Designing a minibinder for a Moorella thermoacetica plasmid stabilization protein

How can a small protein hold a surface that mixes hydrophobic side chains, opposing charges and the edge of a beta strand? Burying a charge costs it its water, and a backbone hydrogen bond forms only when the chains line up. Our target, a plasmid stabilization system protein from Moorella thermoacetica (possibly a single domain of it), poses both problems.

Target sequence: MNSDYKVVLSSQARKTLAKVDGNTRERLAGAIEGLRKYPPEGDIRALVGRPGQLRCRVGQWRIIFRQNRERCITEIGAILPRGEAYK

Starting 94-residue binder: QFEKELAALEAKAKNMSLDQKIDAYIDFIKKYLQRQAGGNENIVLNSKEELINFVKIMKKAGLISDDPAAFEKVRKFFGTLGYSDKSFDKALAQ

In silico complex, binder last:
Amino acid sequence: MNSDYKVVLSSQARKTLAKVDGNTRERLAGAIEGLRKYPPEGDIRALVGRPGQLRCRVGQWRIIFRQNRERCITEIGAILPRGEAYK
Amino acid sequence: QFEKELAALEAKAKNMSLDQKIDAYIDFIKKYLQRQAGGNENIVLNSKEELINFVKIMKKAGLISDDPAAFEKVRKFFGTLGYSDKSFDKALAQ
């Protein structure tokens, strides 16, 4: 059914996880674990105008990611607060 | 390779304080994961089995067992890699 994908965690995403408080980090890390699945678990939306890129909403945070099904990889490109442009 | 580098770290760690050991093991794990990503600043997280193996390594080194501040430091490190506290606790129970 589900297989665990590898996660490629960008430097921006890793540094953001280091900066946030512990409760926020736990929620984001838990969400990232759901993104190791295909289809990804969570509150997922496609990014308008960016085919293949997705966002996962976690409270006031957004995890920007994509999945490569052939390689079984989830690429976490950014973790951004609400109101920060990614478009 | 990994096992050879780990043995060298374990030998050096015998003369380190708890804080020094934690910092050294965290640095070792972080550099290893960055090498998996091709040497850039990204980190590759391969599997939950890898988390279990890292936790076992740190447990064997005495980094988890006694000091609440040390425990939280280790737990926070894995959180910065995207592993939840729940996954860390489950790995620790293995």

Nobody has measured binding here, and every structure and outcome comes from computational prediction. Each candidate is compared with the parent, the best design so far. Mutated positions always belong to the binder, and the residues they touch belong to the target.

Q: Binder K30, in helix 2, sits near the target's like-charged R14. D85, in helix 5, lies against like-charged E26, hydrogen bonding to it through the backbone. With K to L at position 30 and D to S at position 85, would the binder lose grip?

A: No, its predicted grip tightens, and this becomes the parent. L30 packs against R14, while S85 keeps the backbone bond to E26 and adds another hydrogen bond. Relief of two repulsions probably helps, though we cannot divide the credit.

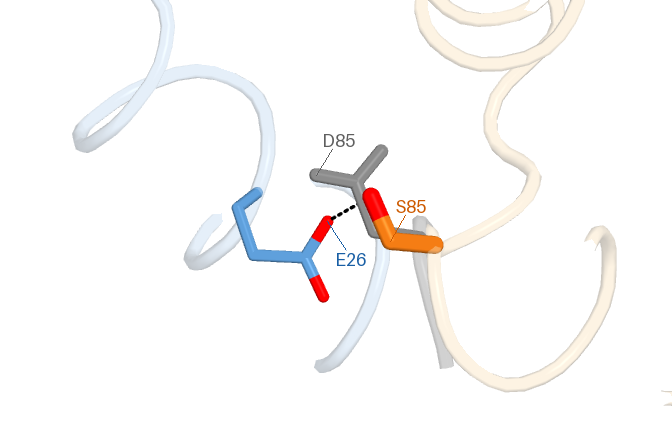
D to S at position 85 beside target E26, with the old side chain gray, the new one orange and target residues blue. Only one of the repeated predictions is pictured each time, with dashes for its possible hydrogen bonds; the text goes by what most predictions agree on, which may be fewer bonds.

Q: Loop residue N46 grazes the target's K6 and R36, and T80, in helix 4, rests on A18. How would you describe the impact of N to Q at position 46 with T to L at position 80?

A: Strongly negative, the prediction says. Q46 remains peripheral and L80 reaches R25 as well as A18, but binder L30 and K76 lose their packing. The bulkier leucine may displace its neighbors.

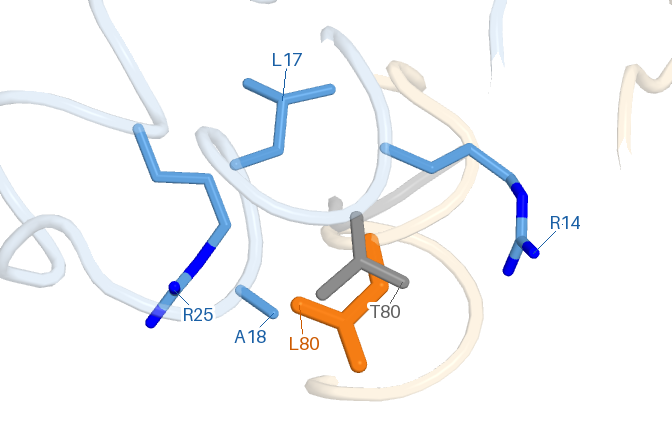
T to L at position 80, with target R14, L17, A18 and R25.

Q: Q34, in helix 2, brushes the target's R14, and L81, in helix 4, brushes L9 and R14. Q to L at position 34 with L to E at position 81 would impair recognition. True?

A: True, predicted recognition suffers badly. No reliable binding pose emerges. Losing a hydrophobic side chain near L9 is one plausible cause, but position 34 could also contribute.

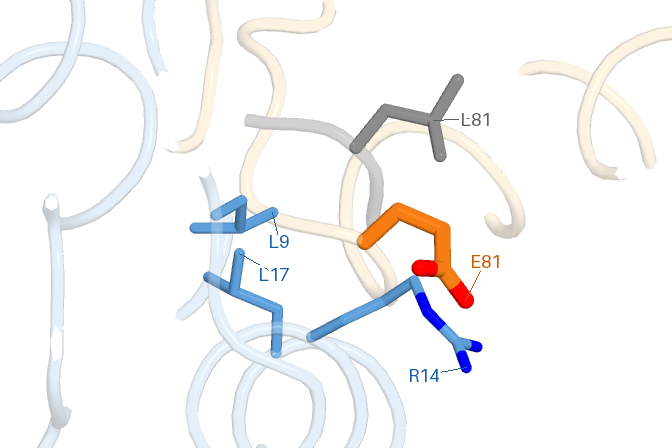
L to E at position 81, overlaid on the parent's pose near target L9, R14 and L17.

Q: L30 packs against the target's R14, and strand residue V44 lightly touches V7 and V8. Does L to I at position 30 with V to K at position 44 help or harm binding?

A: It harms predicted binding greatly. The complex cannot be placed with confidence. Lysine may be unwelcome beside two valines, although this pair alone cannot establish that.

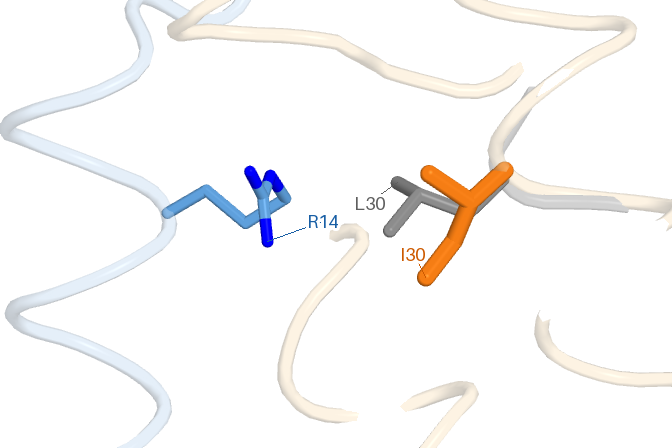
L to I at position 30, overlaid on the parent's pose beside target R14.

Q: Loop residue N42 contacts the target's S10 and hydrogen bonds to the S11 backbone. Strand residue I43 pairs backbones with L9 and packs against it. Where do N to A at position 42 and I to V at position 43 belong: stronger binder, weaker binder or no change?

A: Essentially no predicted change, so the parent stays. A42 gives up the hydrogen bond, while V43 keeps both interactions with L9. Preserving the strand pairing seems to matter more than the asparagine.

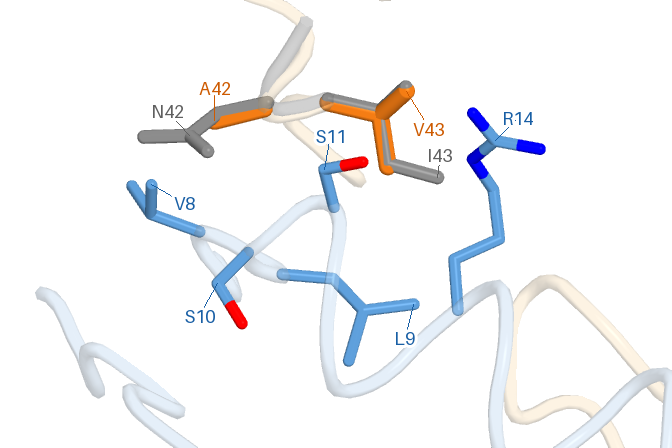
N to A at position 42 and I to V at position 43, with target V8, L9, S10, S11 and R14.

Q: N46 skims the target's K6 and R36, and loop residue Y83 skims A29 and E33. Would N to T at position 46 with Y to H at position 83 loosen the grip?

A: No, the modelled grip stays about the same. T46 hydrogen bonds to V7 and R36, and H83 makes only light contact. Binder V44 now pairs with L9, suggesting the strand has slid by one residue, while binder E41 loses its salt bridge to K15. Gains and losses may cancel.

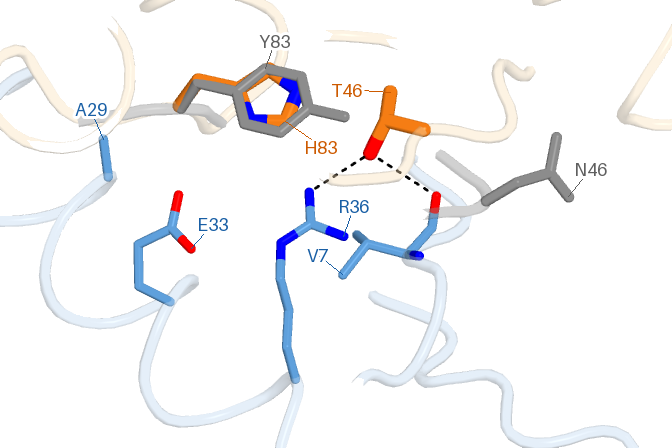
N to T at position 46 and Y to H at position 83, with the parent overlaid on the new pose near target V7, A29, E33 and R36.

Q: K48, in helix 3, barely reaches the target's D4 and R36. K76, in helix 4, packs against like-charged R25. What impact do you expect from K to E at position 48 with K to T at position 76?

A: Negligible, by prediction. E48 has no lasting contact and T76 only grazes R25. Removing the repulsion also removes packing, which may leave no net benefit.

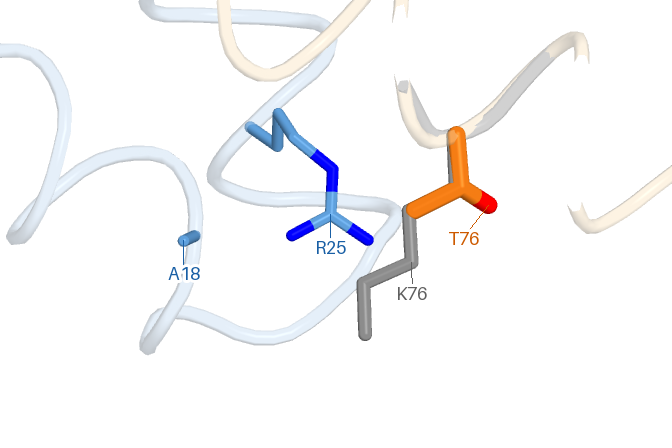
K to T at position 76, with target A18 and R25.

Q: I43 pairs with and packs on the target's L9, and V44 lightly touches V7 and V8. I to V at position 43 with V to M at position 44 would impair recognition. True?

A: Not true. Predicted recognition improves, and this becomes the parent. V43 holds L9 as before, M44 extends its light contacts to K6 and I73, and binder N46 now packs on K6. Since V43 appeared in a neutral pair earlier, the long, flexible methionine is the likelier contributor.

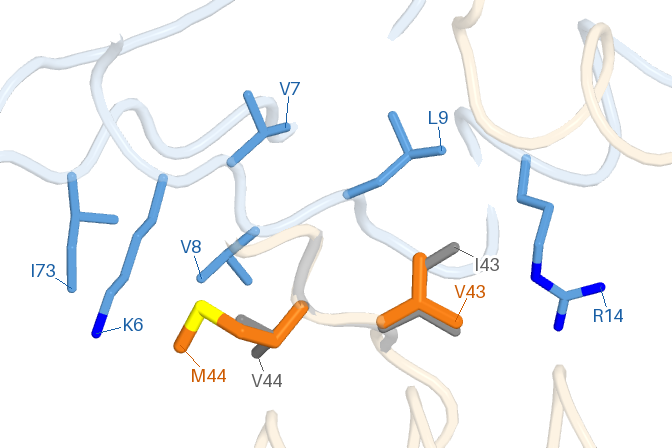
I to V at position 43 and V to M at position 44, with target K6, V7, V8, L9, R14 and I73.

Q: T80 now packs against the target's L17 and A18, and K86, in helix 5, brushes E26. Plainly, does T to W at position 80 with K to Y at position 86 help or harm?

A: It harms predicted binding. W80 trades L17 for R25, Y86 makes no steady contact, and binder K76 loses its packing on R25. As with leucine, extra bulk at position 80 may crowd this patch.

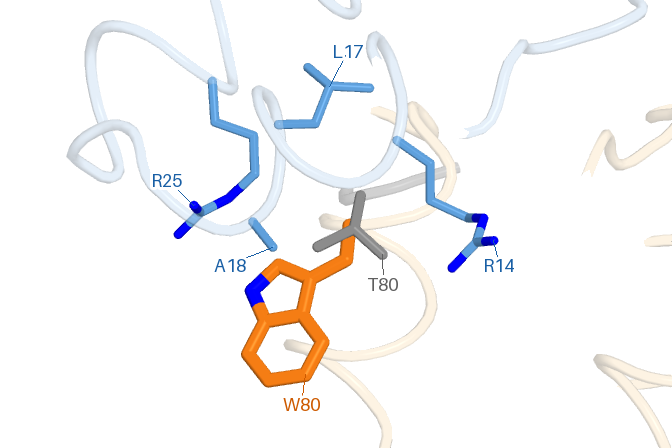
T to W at position 80, with target R14, L17, A18 and R25.

Q: L30 lies against the target's R14, and G79, in helix 4, just touches L17, R25 and A29. Is L to I at position 30 with G to A at position 79 stronger, weaker or unchanged?

A: About unchanged in the prediction. I30 still packs on R14 and A79 packs on R25, though binder N42 loses its bond to S11. There is apparently room for a methyl group at position 79.

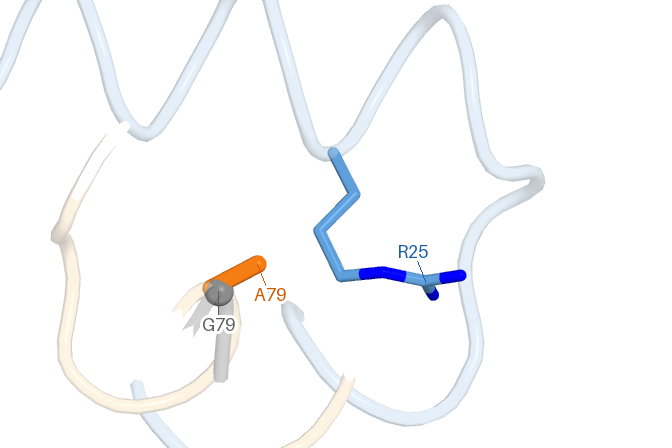
G to A at position 79 beside target R25.

Q: Strand residue L45 pairs backbones with the target's V7 and packs against it, while L81 grazes L9 and R14. With L to K at position 45 and L to G at position 81, would the binder lose grip?

A: Yes, its predicted grip loosens drastically. No dependable pose remains. Both mutations remove leucines that may support the binder's own fold as well as the interface.

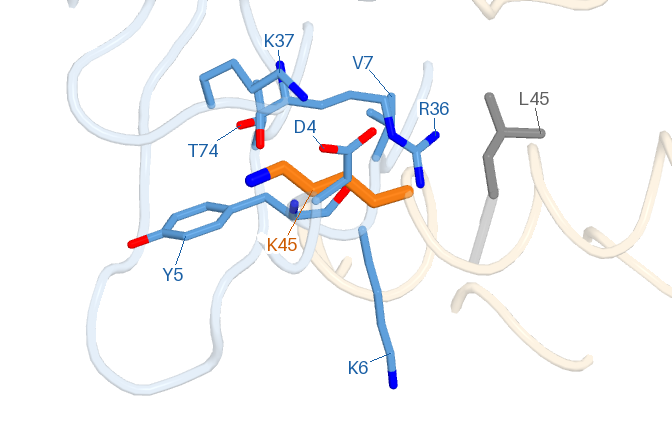
L to K at position 45, overlaid on the parent's pose near target K6, V7 and R36.

Q: A13, in helix 1, has no steady target contact, and L30 packs on the target's R14. How would you rate A to T at position 13 with L to I at position 30?

A: The computed impact is negligible. T13 stays clear of the target, and I30 only brushes R14. With isoleucine tolerated twice, suspicion for its earlier collapse falls on the accompanying lysine at position 44.

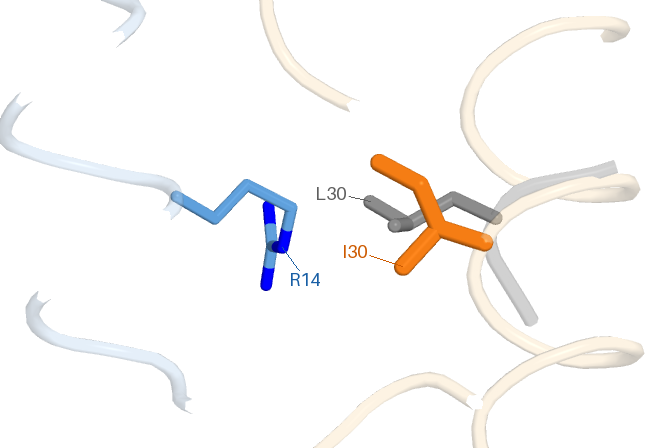
L to I at position 30 beside target R14.

Q: Loop residue S47 skims the target's R36, and G79 skims L17, R25 and A29. S to V at position 47 with G to M at position 79 would impair recognition. True?

A: True, and the predicted loss is large. V47 still only skims R36, while M79 packs on R25 and E26. Methionine may wedge the helices apart where alanine fits.

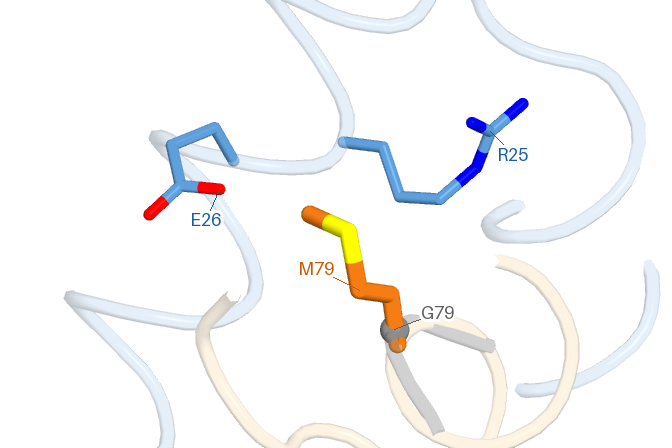
G to M at position 79, with target R25 and E26.

Q: N46 packs on the target's K6, and its backbone hydrogen bonds to R36. K48 barely meets D4. Does N to I at position 46 with K to M at position 48 help or harm?

A: It does great harm to modelled binding. I46 pairs with V7, packs on L9 and keeps the R36 bond, while M48 packs on D4. The strand again appears to slide, but a similar shift was harmless with threonine, so these contacts do not explain the loss.

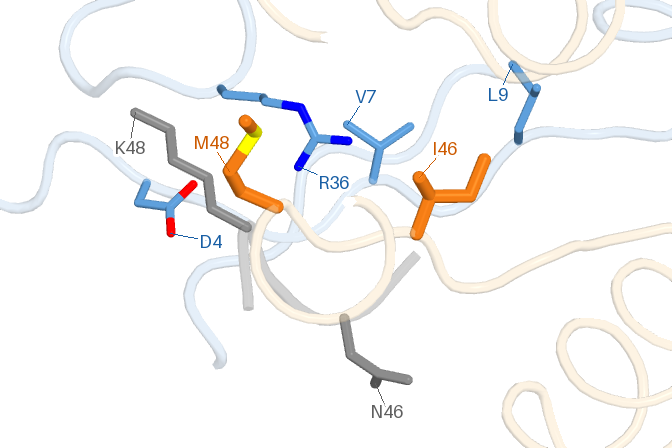
N to I at position 46 and K to M at position 48, with the parent overlaid on the new pose near target D4, V7, L9 and R36.

Q: M44 lightly touches the target's K6, V7, V8 and I73. Loop residue G82 lightly touches L17, A29, I32 and E33. Which bin takes M to I at position 44 with G to E at position 82: stronger, weaker or no change?

A: A much weaker binder is predicted. I44 packs on K6 and V8. E82 packs on I32 and forms a salt bridge with R36, but sits near like-charged E33, and binder S84 loses a hydrogen bond to E33. Crowding and repulsion may outweigh the salt bridge.

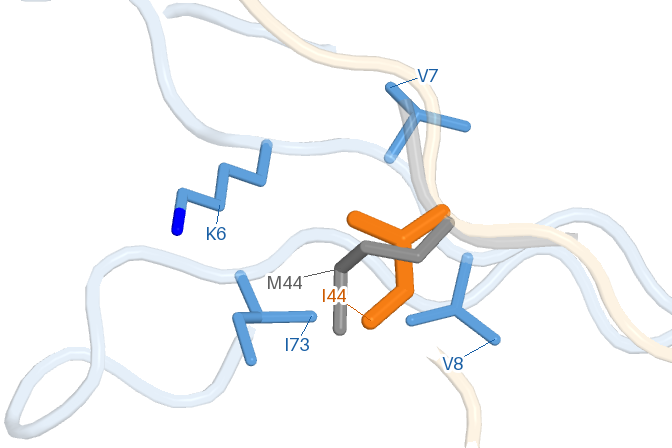
M to I at position 44, with target K6, V7, V8 and I73.

Q: V43 pairs with and packs against the target's L9, and G82 lies near L17, A29, I32 and E33. Would V to N at position 43 with G to M at position 82 loosen the grip?

A: Yes, severely, according to the prediction. The binder finds no convincing pose. Asparagine is a poor strand former and a polar neighbor for L9, and methionine may not fit where glycine does. Either could be responsible.

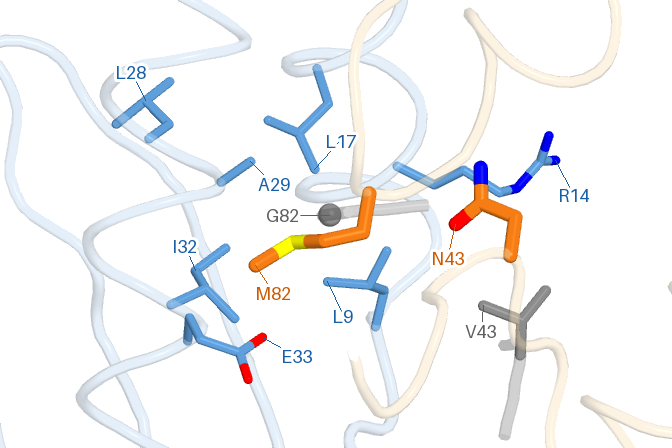
V to N at position 43 and G to M at position 82, with target L9, L17, A29, I32 and E33.

Q: L45 holds the target's V7 by backbone pairing and packing, and G82 grazes L17, A29, I32 and E33. What is the impact of L to E at position 45 with G to E at position 82?

A: Very negative, computationally. The pose is again uncertain. Both charges at position 45 have now accompanied collapse, suggesting a need for hydrophobic packing, although E82 is itself suspect.

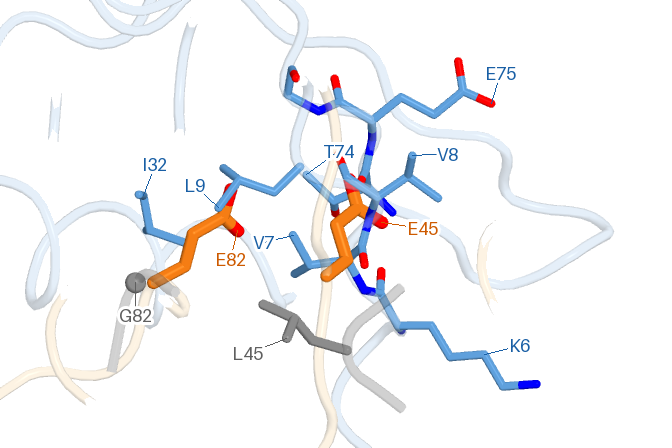
L to E at position 45 and G to E at position 82, overlaid on the parent's pose near target V7, L9 and I32.

Q: S47 brushes the target's R36, and K48 brushes D4. S to D at position 47 with K to G at position 48 would impair recognition. True?

A: Not true. Predicted recognition holds about steady. D47 forms no salt bridge with R36, and G48 has no lasting contact. Both probably lie too far toward the rim to add much.

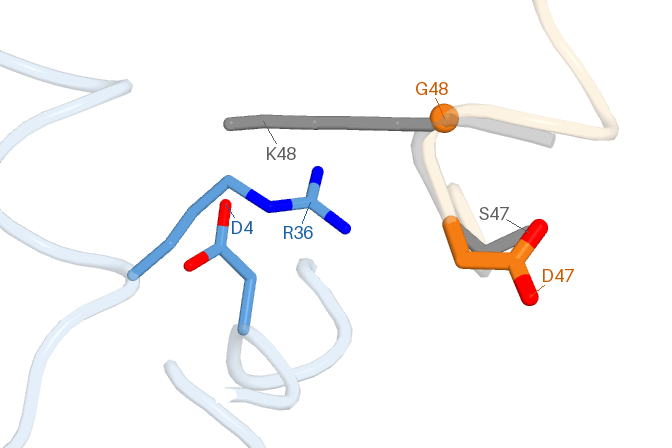
S to D at position 47 and K to G at position 48, with target D4 and R36.

Q: G79 just touches the target's L17, R25 and A29, and T80 packs on L17 and A18. Does G to L at position 79 with T to S at position 80 help or harm?

A: It harms predicted binding greatly. L79 only grazes R25 and E26, S80 keeps A18 but loses L17, and binder K76 leaves R25. Bulk at position 79 and a missing methyl at position 80 may both spoil the fit.

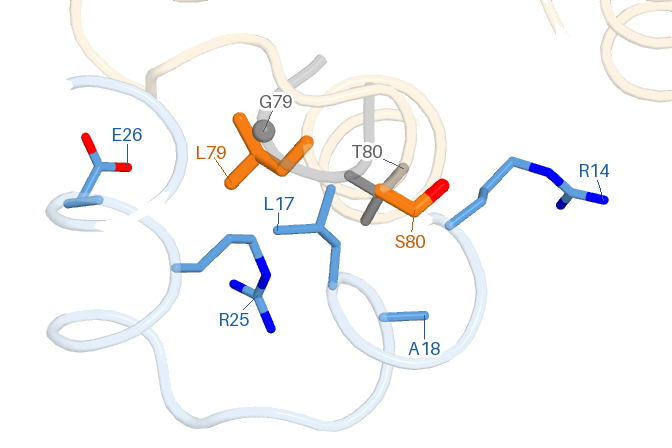
G to L at position 79 and T to S at position 80, with target R14, L17, A18, R25 and E26.

The best design is therefore the eighth candidate. It carries K to L at position 30, I to V at position 43, V to M at position 44 and D to S at position 85. Its interface is modelled confidently, and its predicted binding is far better than that of the starting design.

Final binder: QFEKELAALEAKAKNMSLDQKIDAYIDFILKYLQRQAGGNENVMLNSKEELINFVKIMKKAGLISDDPAAFEKVRKFFGTLGYSSKSFDKALAQ

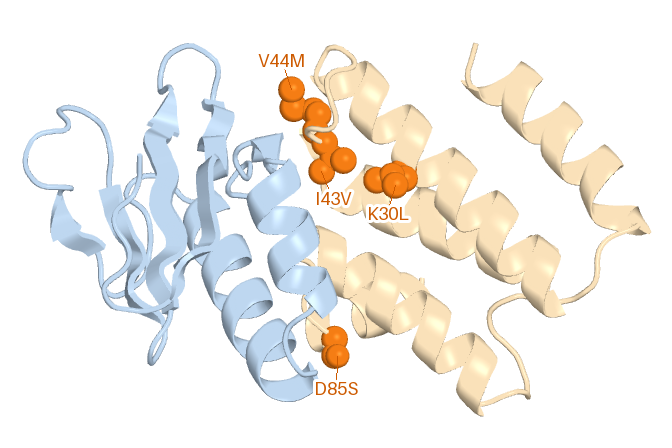
The final complex, with the target pale blue, the binder pale orange and side chains that differ from the start as orange spheres.

What does this target want? Because mutations came in pairs, the preferences are inferences. The predictions favor a hydrophobic binder strand, with valine or isoleucine at position 43 pairing with the target's L9, leucine at position 45 pairing with V7, and methionine between them. They favor leucine or isoleucine at position 30 against the target's R14, and serine at position 85 beside E26, with binder S84 and S87 hydrogen bonding to E33.

Against the target's helices, the predictions favor a close fit: glycine or alanine at binder position 79, threonine at 80 on L17 and A18, leucine at 81 and glycine at 82. They disfavor large side chains at positions 79, 80 and 82, and charged or polar replacements at 43 through 45. Positions 47 and 48 tolerate some variation, but extra contacts alone, even a salt bridge, are no guarantee of better predicted binding.